The target is a HIT domain-containing protein from the Microgenomates group.

Target sequence: MKDCIFCKIVSGDISSYKVYEDKDFLSFLDIRPLTKGNCLVIPKKHYSWTYDVPSFGKYFEVAKKVGLAAQKTFKSDWICFLTLGLEVPHAHIRVIPRYKNDLHEAVINLNRIENFSEKQMINFAKKISQIIN

Starting antibody Fv, numbered sequentially along each chain: VH: DVQLQESGPSLVKPSQTLSLTCSVTGDAMDYAQWSWIRKFPGNRLEYMGYVNYKGSTYYNPSLKSRISITRDTSKNQYYLDLNSVTTEDTATYYCANTQFGYWGQGTLVTVSA VL: DIVLTQSPATLSVTPGNSVSLSCRASQSVYYLLHWYQQKSHESPRLLIKAAVLRESGIPSRFSGSGSGTDFTLSINSVETEDFGMYFCQQYFSKPRTFGGGTKLEIK

Folding the sequences together gives this model.
Amino acid sequence: MKDCIFCKIVSGDISSYKVYEDKDFLSFLDIRPLTKGNCLVIPKKHYSWTYDVPSFGKYFEVAKKVGLAAQKTFKSDWICFLTLGLEVPHAHIRVIPRYKNDLHEAVINLNRIENFSEKQMINFAKKISQIIN
Amino acid sequence: DVQLQESGPSLVKPSQTLSLTCSVTGDAMDYAQWSWIRKFPGNRLEYMGYVNYKGSTYYNPSLKSRISITRDTSKNQYYLDLNSVTTEDTATYYCANTQFGYWGQGTLVTVSA
Amino acid sequence: DIVLTQSPATLSVTPGNSVSLSCRASQSVYYLLHWYQQKSHESPRLLIKAAVLRESGIPSRFSGSGSGTDFTLSINSVETEDFGMYFCQQYFSKPRTFGGGTKLEIK
């Protein structure tokens, strides 16, 4: 919708570190990443919740593809997927590469935000995208 | 590193078109947007508009009938055309991606008879 | 247009003291607000991105806080190289807008 941050990213009104795009879905790095390589996967159409997305299975297949690419790129130890949706009412899957020493433990700490330079973020997105494509 | 550099005339006569080029080098991202900003005497900044990676443009309504922003992706260049300038258009002009914090060095353009 | 109101317009400070600069948006911009520093004859330098994230290479004495409509840039123990103009900029809504700026000057 017009006041939706993610709709503005889809339209290109807000810039993003894009890693994947197809007909129905867009993926980009989270600008408040929980870990290195943390991506979001969103439907291009505005749905409030992940379970509102008509192609729910295909949606998670895209999230898996992005997650595996991030894991290969950064050699993460495993991947977590989260669908909280509390801040932005547009469906998004958080794709979170996990590292043994990342300090998130068994419960993801949403307040533990990494800070990467713009150069790093551009490079991360480029590397992930190259693996996917 | 992404680097931006403005080029074009430093002096333009009233009623003419101000034309500037922004050259982008380094690891520019195709999905970014590229903007023109100007700084007036007295330190007021005005966001003039952008062209994004999809080729879509946005122009500040205060400039809508006079402004055009275009791009040449093969040359990694972005262009500003501002028609029918007056002395009130005297400013330092920047090309930038303000979301990622990349700015050119700026070019002072004086509009004077 | 979203109006960003910065206060104070001028802030005189003795080096070593701490200051806070305010930016208030006329409507919510979420966290999509940047803080820029601009010294005379230089291009703007990104200090704080997304309201709270310090850009690479920015000294730790700079920090940002806030979301929605009220934002603060804090400088702990101001140094002489910190004098200059400070602008907030929102990138949530078109047109992108800048605040009027705060001039930080030596007392």

All structures and outcomes here are computed predictions, and none has been checked by experiment.

## Round 1: Light 54 and 56

Light Arg54 hydrogen-bonds through its backbone to target Asn115, and light Ser56 rests against target Ser117. Does light Arg54Phe/Ser56Leu cost us any binding?

Prediction: No, modelled binding holds, and the starting design remains the parent, the best design so far. Both contacts survive, and Phe54 also leans on Asn115. A backbone bond needs no particular side chain, which may explain the tolerance.

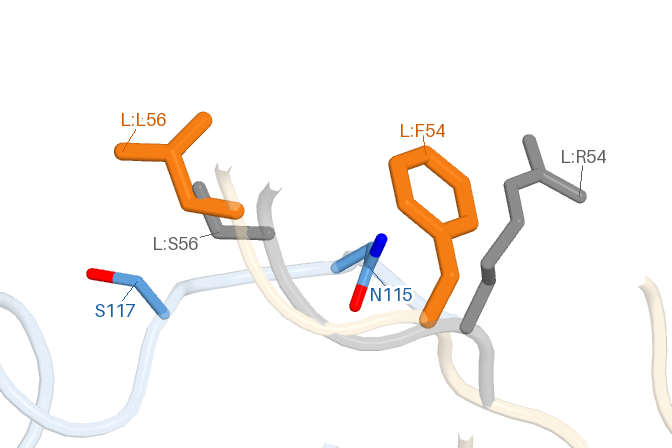
Light Arg54Phe/Ser56Leu beside target Asn115 and Ser117, with old side chains gray, new ones orange and target residues blue. Throughout, dashed lines are the polar contacts of just the one model drawn; the text counts only contacts that most of the models share.

## Round 2: Heavy 27, 31 and 52

Heavy Asp27 forms a salt bridge with target Lys126, heavy Tyr31 touches target Lys18, and heavy Asn52 hydrogen-bonds to the target backbone at Ser11 and Gly12. Would heavy Asp27Trp/Tyr31Trp/Asn52Ile strengthen the grip?

Prediction: No, computed binding stays roughly level, so we keep the parent. Trp27 meets target Ile122 and Trp31 meets target Ser15 and Ser16, but Ile52 disengages and neighboring hydrogen bonds disappear. New packing may offset the lost polar contacts.

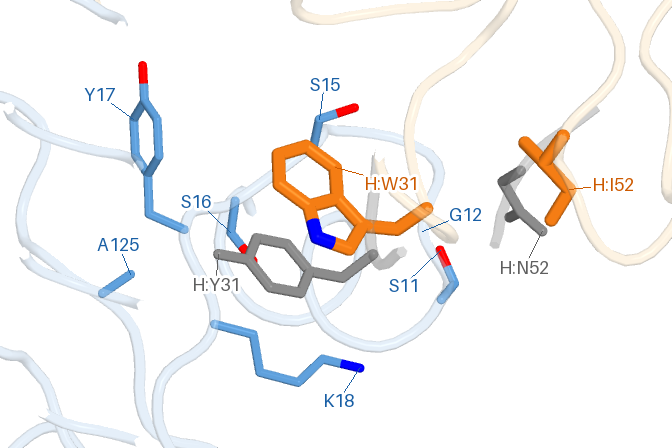
Heavy Tyr31Trp/Asn52Ile near target Ser11, Gly12, Ser15, Ser16 and Lys18.

## Round 3: Light 92 and 93

Light Phe92 lies against target Asp3 and Ile5, and its backbone bonds to target Lys8, which light Ser93 grazes. How is binding affected by light Phe92Asp/Ser93Met?

Prediction: Negatively, in the model. Asp92 keeps the backbone bond and adds a salt bridge to Lys8, while Met93 makes only glancing contact. Ile5 loses its packing against both light 92 and light Tyr30, suggesting that covering this hydrophobic residue matters more than gaining a charge pair.

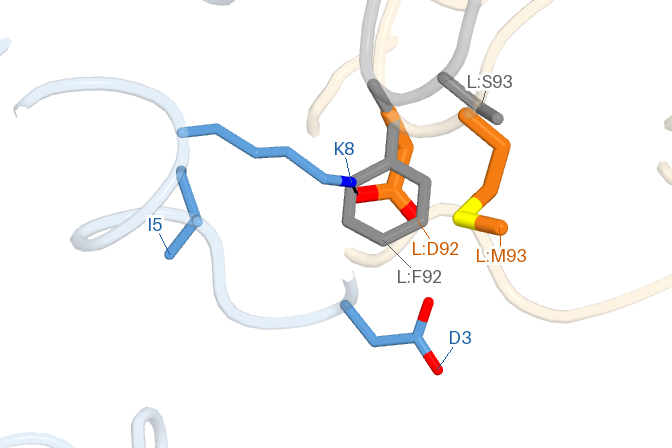
Light Phe92Asp/Ser93Met beside target Asp3, Ile5 and Lys8.

## Round 4: Heavy 27, 54 and 99

Heavy Asp27 pairs with target Lys126, while heavy Lys54 and Gln99 bond to the target backbone at Val10 and Ser15, respectively. How does heavy Asp27Ser/Lys54Arg/Gln99Leu compare with the parent in affinity?

Prediction: Its expected affinity falls short. All three interactions vanish, and Arg54 sits near the similarly charged target Lys18. Leucine's side chain cannot hydrogen-bond, so both lost bonds and repulsion could contribute.

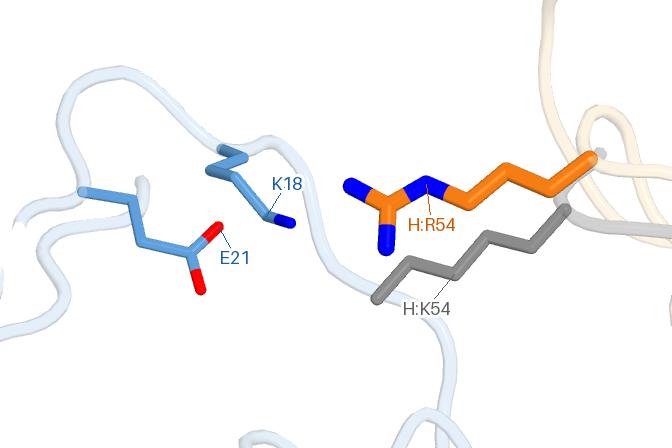
Heavy Lys54Arg near target Lys18 and Glu21, with the parent laid onto the variant's pose.

## Round 5: Heavy 52, light 30 and 31

Heavy Asn52 bonds to target Ser11 and Gly12. Light Tyr30 covers target Ile5, and light Tyr31 covers target Ile31 and Arg32. Does heavy Asn52Ser with light Tyr30Arg/Tyr31Ile leave binding better or worse?

Prediction: Worse, as computed. Arg30 still reaches Ile5, but the new light isoleucine retains only Arg32, and Ser52 has no stable contact. The smaller side chains probably lack the necessary reach.

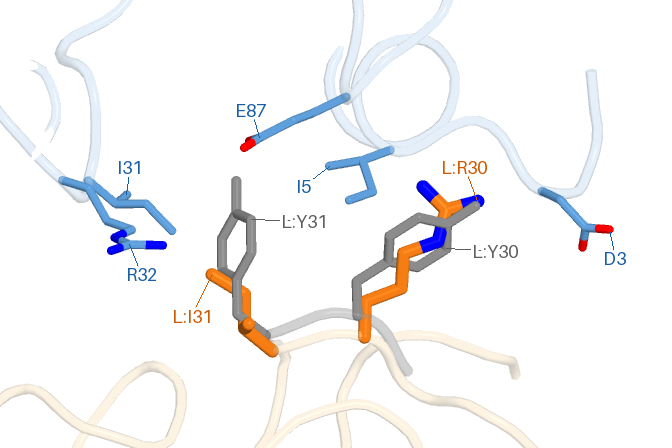
Light Tyr30Arg/Tyr31Ile near target Ile5, Ile31 and Arg32.

## Round 6: Heavy 100

Heavy Phe100, in CDR-H3, sits against target Ser15, Tyr17 and Glu118. Is heavy Phe100Arg an improvement or a regression?

Prediction: An improvement in modelled binding, and this becomes the parent. Arg100 still lies against Tyr17 and Glu118, adding a salt bridge to Glu118 and a hydrogen bond to the backbone of target Ser16. Although heavy Gln33 and Asn52 give up some hydrogen bonding, a long polar side chain seems to suit this site better than a nonpolar ring.

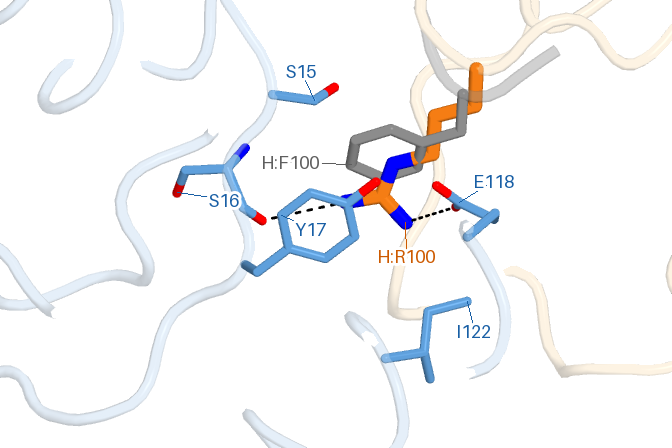
Heavy Phe100Arg among target Ser15, Ser16, Tyr17 and Glu118.

## Round 7: Heavy 50, light 53 and 91

Heavy Tyr50 brushes target Gly12 and Asp13, light Leu53 touches target Asn115, and light Tyr91 covers target Ile14. Does heavy Tyr50Gly with light Leu53Pro/Tyr91Leu cost us anything?

Prediction: Yes, predicted binding drops. Gly50 loses contact, Leu91 only grazes Ile14, and Pro53 meets target Arg32 and Ile113 instead. Removing two rings may loosen the fit, and proline may reshape its loop.

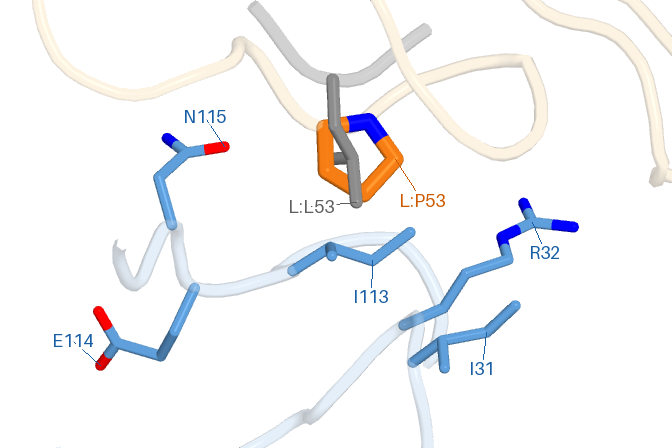
Light Leu53Pro near target Arg32, Ile113 and Asn115.

## Round 8: Heavy 100 and 102

Heavy Arg100 pairs with target Glu118, which heavy Tyr102 also touches. Would heavy Arg100Glu/Tyr102Val strengthen the grip?

Prediction: No, computed binding stays about where it was, and the parent stands. Val102 scarcely reaches Glu118, while Glu100 lies against it despite their like charges and hydrogen-bonds to target Tyr17. The salt bridge therefore looks dispensable, and length and hydrogen bonding may matter more than charge.

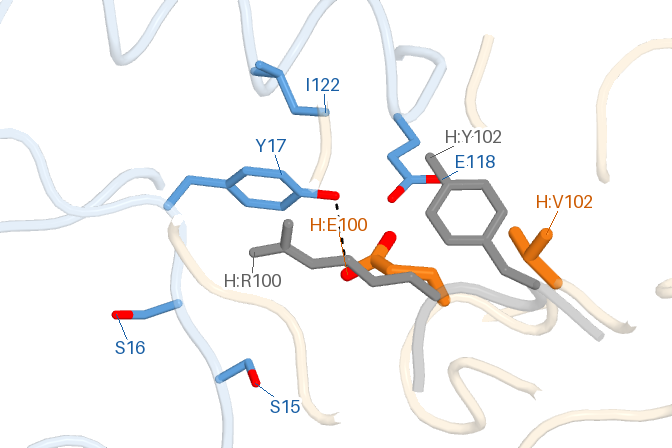
Heavy Arg100Glu/Tyr102Val near target Tyr17 and Glu118.

## Round 9: Heavy 100 and light 49

Heavy Arg100 engages target Ser16, Tyr17 and Glu118, while light Lys49, in the framework, bonds to the backbone of target Phe116. How is binding affected by heavy Arg100Asp with light Lys49Ile?

Prediction: Very negatively, in the model. No reliable bound arrangement emerges, so contacts cannot explain the result. Aspartate may be too short, and isoleucine cannot supply lysine's hydrogen bond, but their effects cannot be separated here.

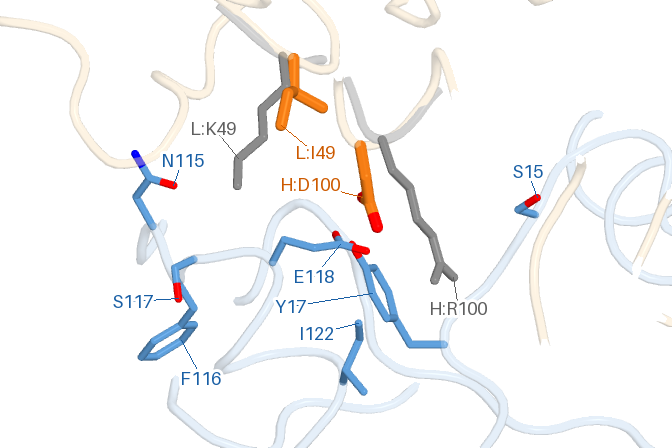
Heavy Arg100Asp and light Lys49Ile laid onto the parent's pose, near target Tyr17, Phe116 and Glu118.

## Round 10: Heavy 52, light 30 and 49

Heavy Asn52 now only grazes target Gly12, light Tyr30 covers target Ile5, and light Lys49 bonds to target Phe116. How does heavy Asn52Ser with light Tyr30Met/Lys49Ser compare with the parent?

Prediction: Its expected affinity falls far short. Met30 keeps Ile5, but neither serine holds the target. Light Phe92 leaves Ile5, and light Arg96 loses its salt bridge to target Asp13. This large drop and the previous one both involve replacing Lys49, which implicates it without isolating it.

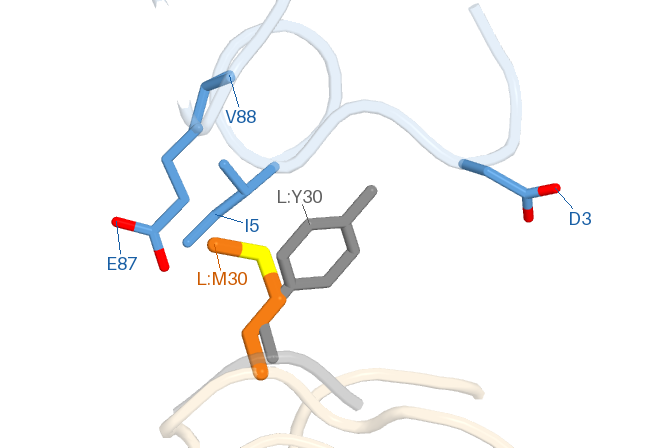
Light Tyr30Met near target Asp3, Ile5, Glu87 and Val88.

## Round 11: Heavy 99

Heavy Gln99 rests on target Ser15 and bonds to its backbone. Does heavy Gln99Tyr leave binding better or worse?

Prediction: Modelled binding is worse. Tyr99 keeps both interactions and adds target Ile14, while the salt bridge to target Asp13 passes from light Arg96 to light Lys94. These contacts offer no clear explanation, though the bulky ring may disturb its neighbors.

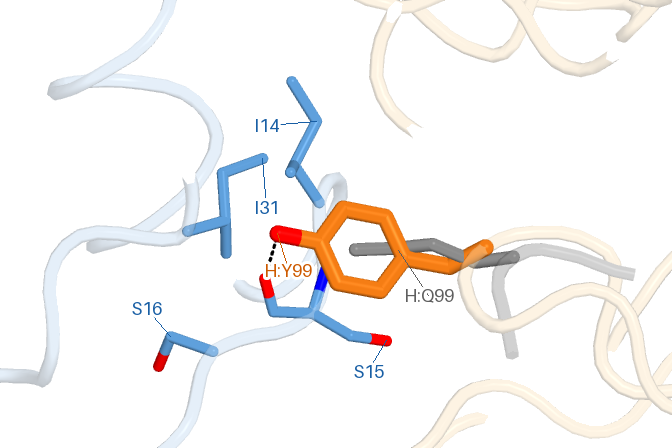
Heavy Gln99Tyr beside target Ile14 and Ser15.

## Round 12: Heavy 33 and 53

Heavy Gln33 bonds to the target backbone at Gly12 and Asp13, while heavy Tyr53 has no lasting contact. Is heavy Gln33Leu/Tyr53Asp an improvement or a regression?

Prediction: A computed improvement, and both mutations carry forward. Leu33 skims target residues 12 to 15, and Asp53 has no stable partner. Heavy Gln99 gains a bond to target Ser15, and light Lys94 takes over the Asp13 salt bridge. That swap also accompanied a loss in round 11, so the cause remains unclear.

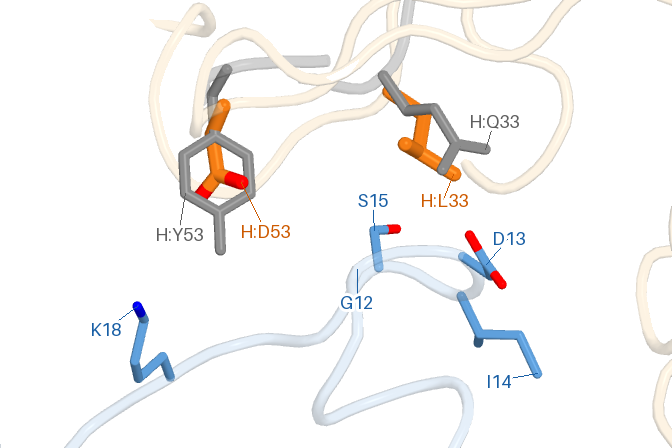
Heavy Gln33Leu/Tyr53Asp near target Gly12, Asp13, Ser15 and Lys18.

## Round 13: Heavy 29 and 57, light 52

In this parent, heavy Met29, heavy Thr57 and light Val52 all lack consistent target contact. Does heavy Met29Val/Thr57Ile with light Val52Ile cost us anything?

Prediction: No, it gains predicted binding and becomes the parent. Of the three, only Ile52 reaches the target, brushing Arg32 and Ile113, and heavy Gln99 and Arg100 lose some hydrogen bonding. The contacts do not account for the gain, which might reflect how the loops settle.

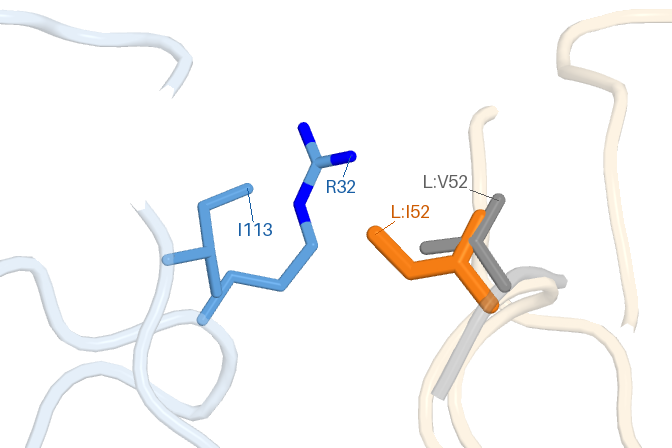
Light Val52Ile beside target Arg32 and Ile113.

## Round 14: Position 52 in both chains

Heavy Asn52 again bonds to the backbone of target Ser11 and Gly12, while light Ile52 skims target Arg32 and Ile113. Would heavy Asn52Asp with light Ile52Met strengthen the grip?

Prediction: No, the modelled grip weakens. Met52 settles against Ile113, but Asp52 disengages and heavy Lys54 loses its salt bridge to target Glu21. Unlike asparagine, aspartate cannot donate a side-chain hydrogen bond to a backbone carbonyl, a plausible source of the loss.

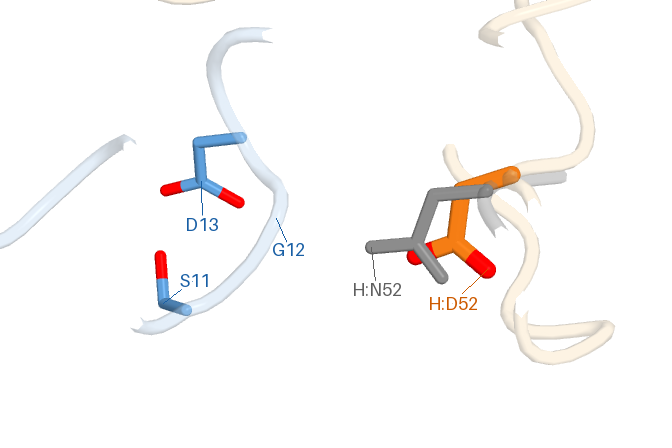
Heavy Asn52Asp beside target Ser11, Gly12 and Asp13.

## Round 15: Light 31

Light Tyr31 lies against target Ile31, Arg32 and Glu87. How is binding affected by light Tyr31Phe?

Prediction: Hardly at all, as computed, so tyrosine stays. Phe31 loses only the Glu87 contact, suggesting that the ring does the work and the hydroxyl adds little.

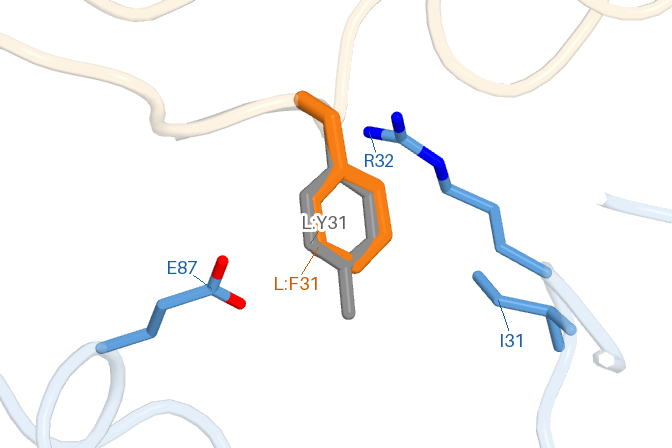
Light Tyr31Phe beside target Ile31, Arg32 and Glu87.

## Round 16: Heavy 53

In the current parent, heavy Asp53 forms a salt bridge with target Lys18. How does heavy Asp53Glu compare in affinity?

Prediction: It is expected to match the parent closely, and aspartate stays. Glu53 preserves the bridge, though heavy Lys54 loses its own to target Glu21. Either acid appears able to serve Lys18.

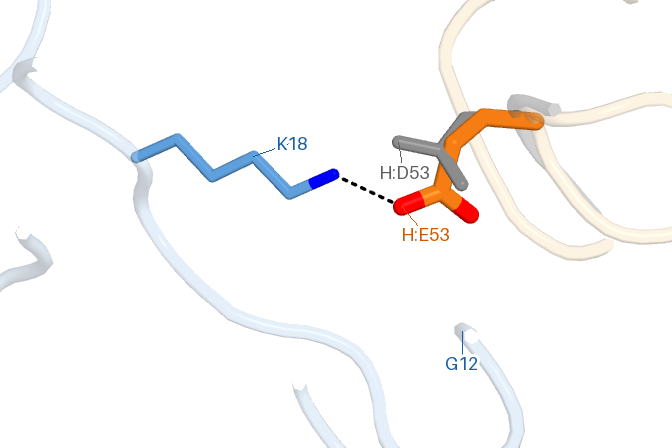
Heavy Asp53Glu near target Gly12 and Lys18.

## Round 17: Heavy 50 and 53, light 96

Heavy Tyr50 hydrogen-bonds to target Asp13, light Arg96 bonds to that residue's backbone, and heavy Asp53 pairs with target Lys18. Does heavy Tyr50Val/Asp53Asn with light Arg96Leu leave binding better or worse?

Prediction: Worse, in the model. Val50 and Leu96 lose touch with the target, and neutral Asn53 merely brushes target Gly12. Taking polar partners from both Asp13 and Lys18 probably explains the drop.

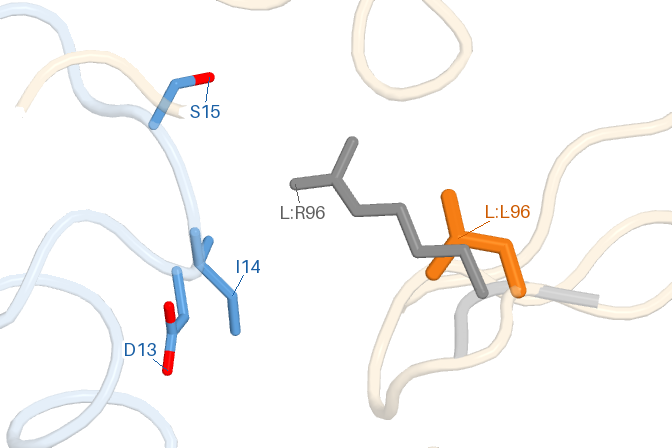
Light Arg96Leu near target Asp13, Ile14 and Ser15.

## What this target wants

The best design comes from round 13 and is predicted to bind far better than the start. It carries heavy Met29Val/Gln33Leu/Tyr53Asp/Thr57Ile/Phe100Arg and light Val52Ile.

Final sequence: VH: DVQLQESGPSLVKPSQTLSLTCSVTGDAVDYALWSWIRKFPGNRLEYMGYVNDKGSIYYNPSLKSRISITRDTSKNQYYLDLNSVTTEDTATYYCANTQRGYWGQGTLVTVSA VL: DIVLTQSPATLSVTPGNSVSLSCRASQSVYYLLHWYQQKSHESPRLLIKAAILRESGIPSRFSGSGSGTDFTLSINSVETEDFGMYFCQQYFSKPRTFGGGTKLEIK

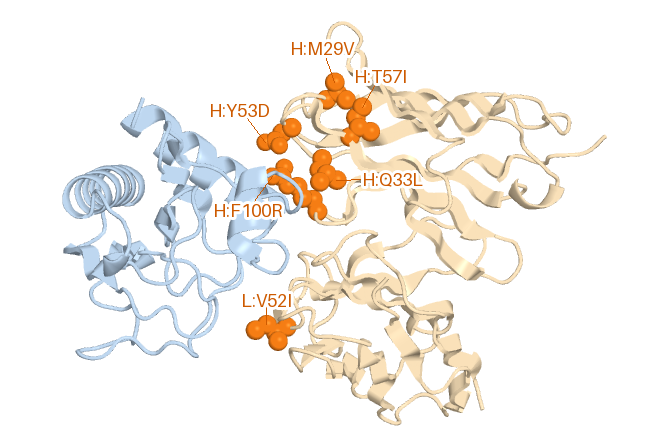
The final complex, with the target pale blue, the binder pale orange and mutated side chains as orange spheres.

The predictions favor a long polar side chain at heavy 100, facing target Tyr17 and Glu118. Arginine there is the only gain traced to a single mutation. They also favor polar partners along target residues 11 to 18: heavy Asn52 and Gln99 for the backbone, heavy Tyr50 with light Lys94 and Arg96 for Asp13, and an acid at heavy 53 for Lys18.

On the light chain, the favored pattern is aromatic cover, with Tyr30 and Phe92 on target Ile5, Tyr91 on target Ile14, and tyrosine or phenylalanine at 31 on target Ile31 and Arg32. Light Lys49 appears worth keeping for its bond to the backbone of target Phe116.

The predictions argue against tyrosine at heavy 99. More tentatively, since those mutations came in groups, they discourage replacing light Lys49, removing the light-chain rings, putting serine or aspartate at heavy 52, or stripping target Asp13 of its partners.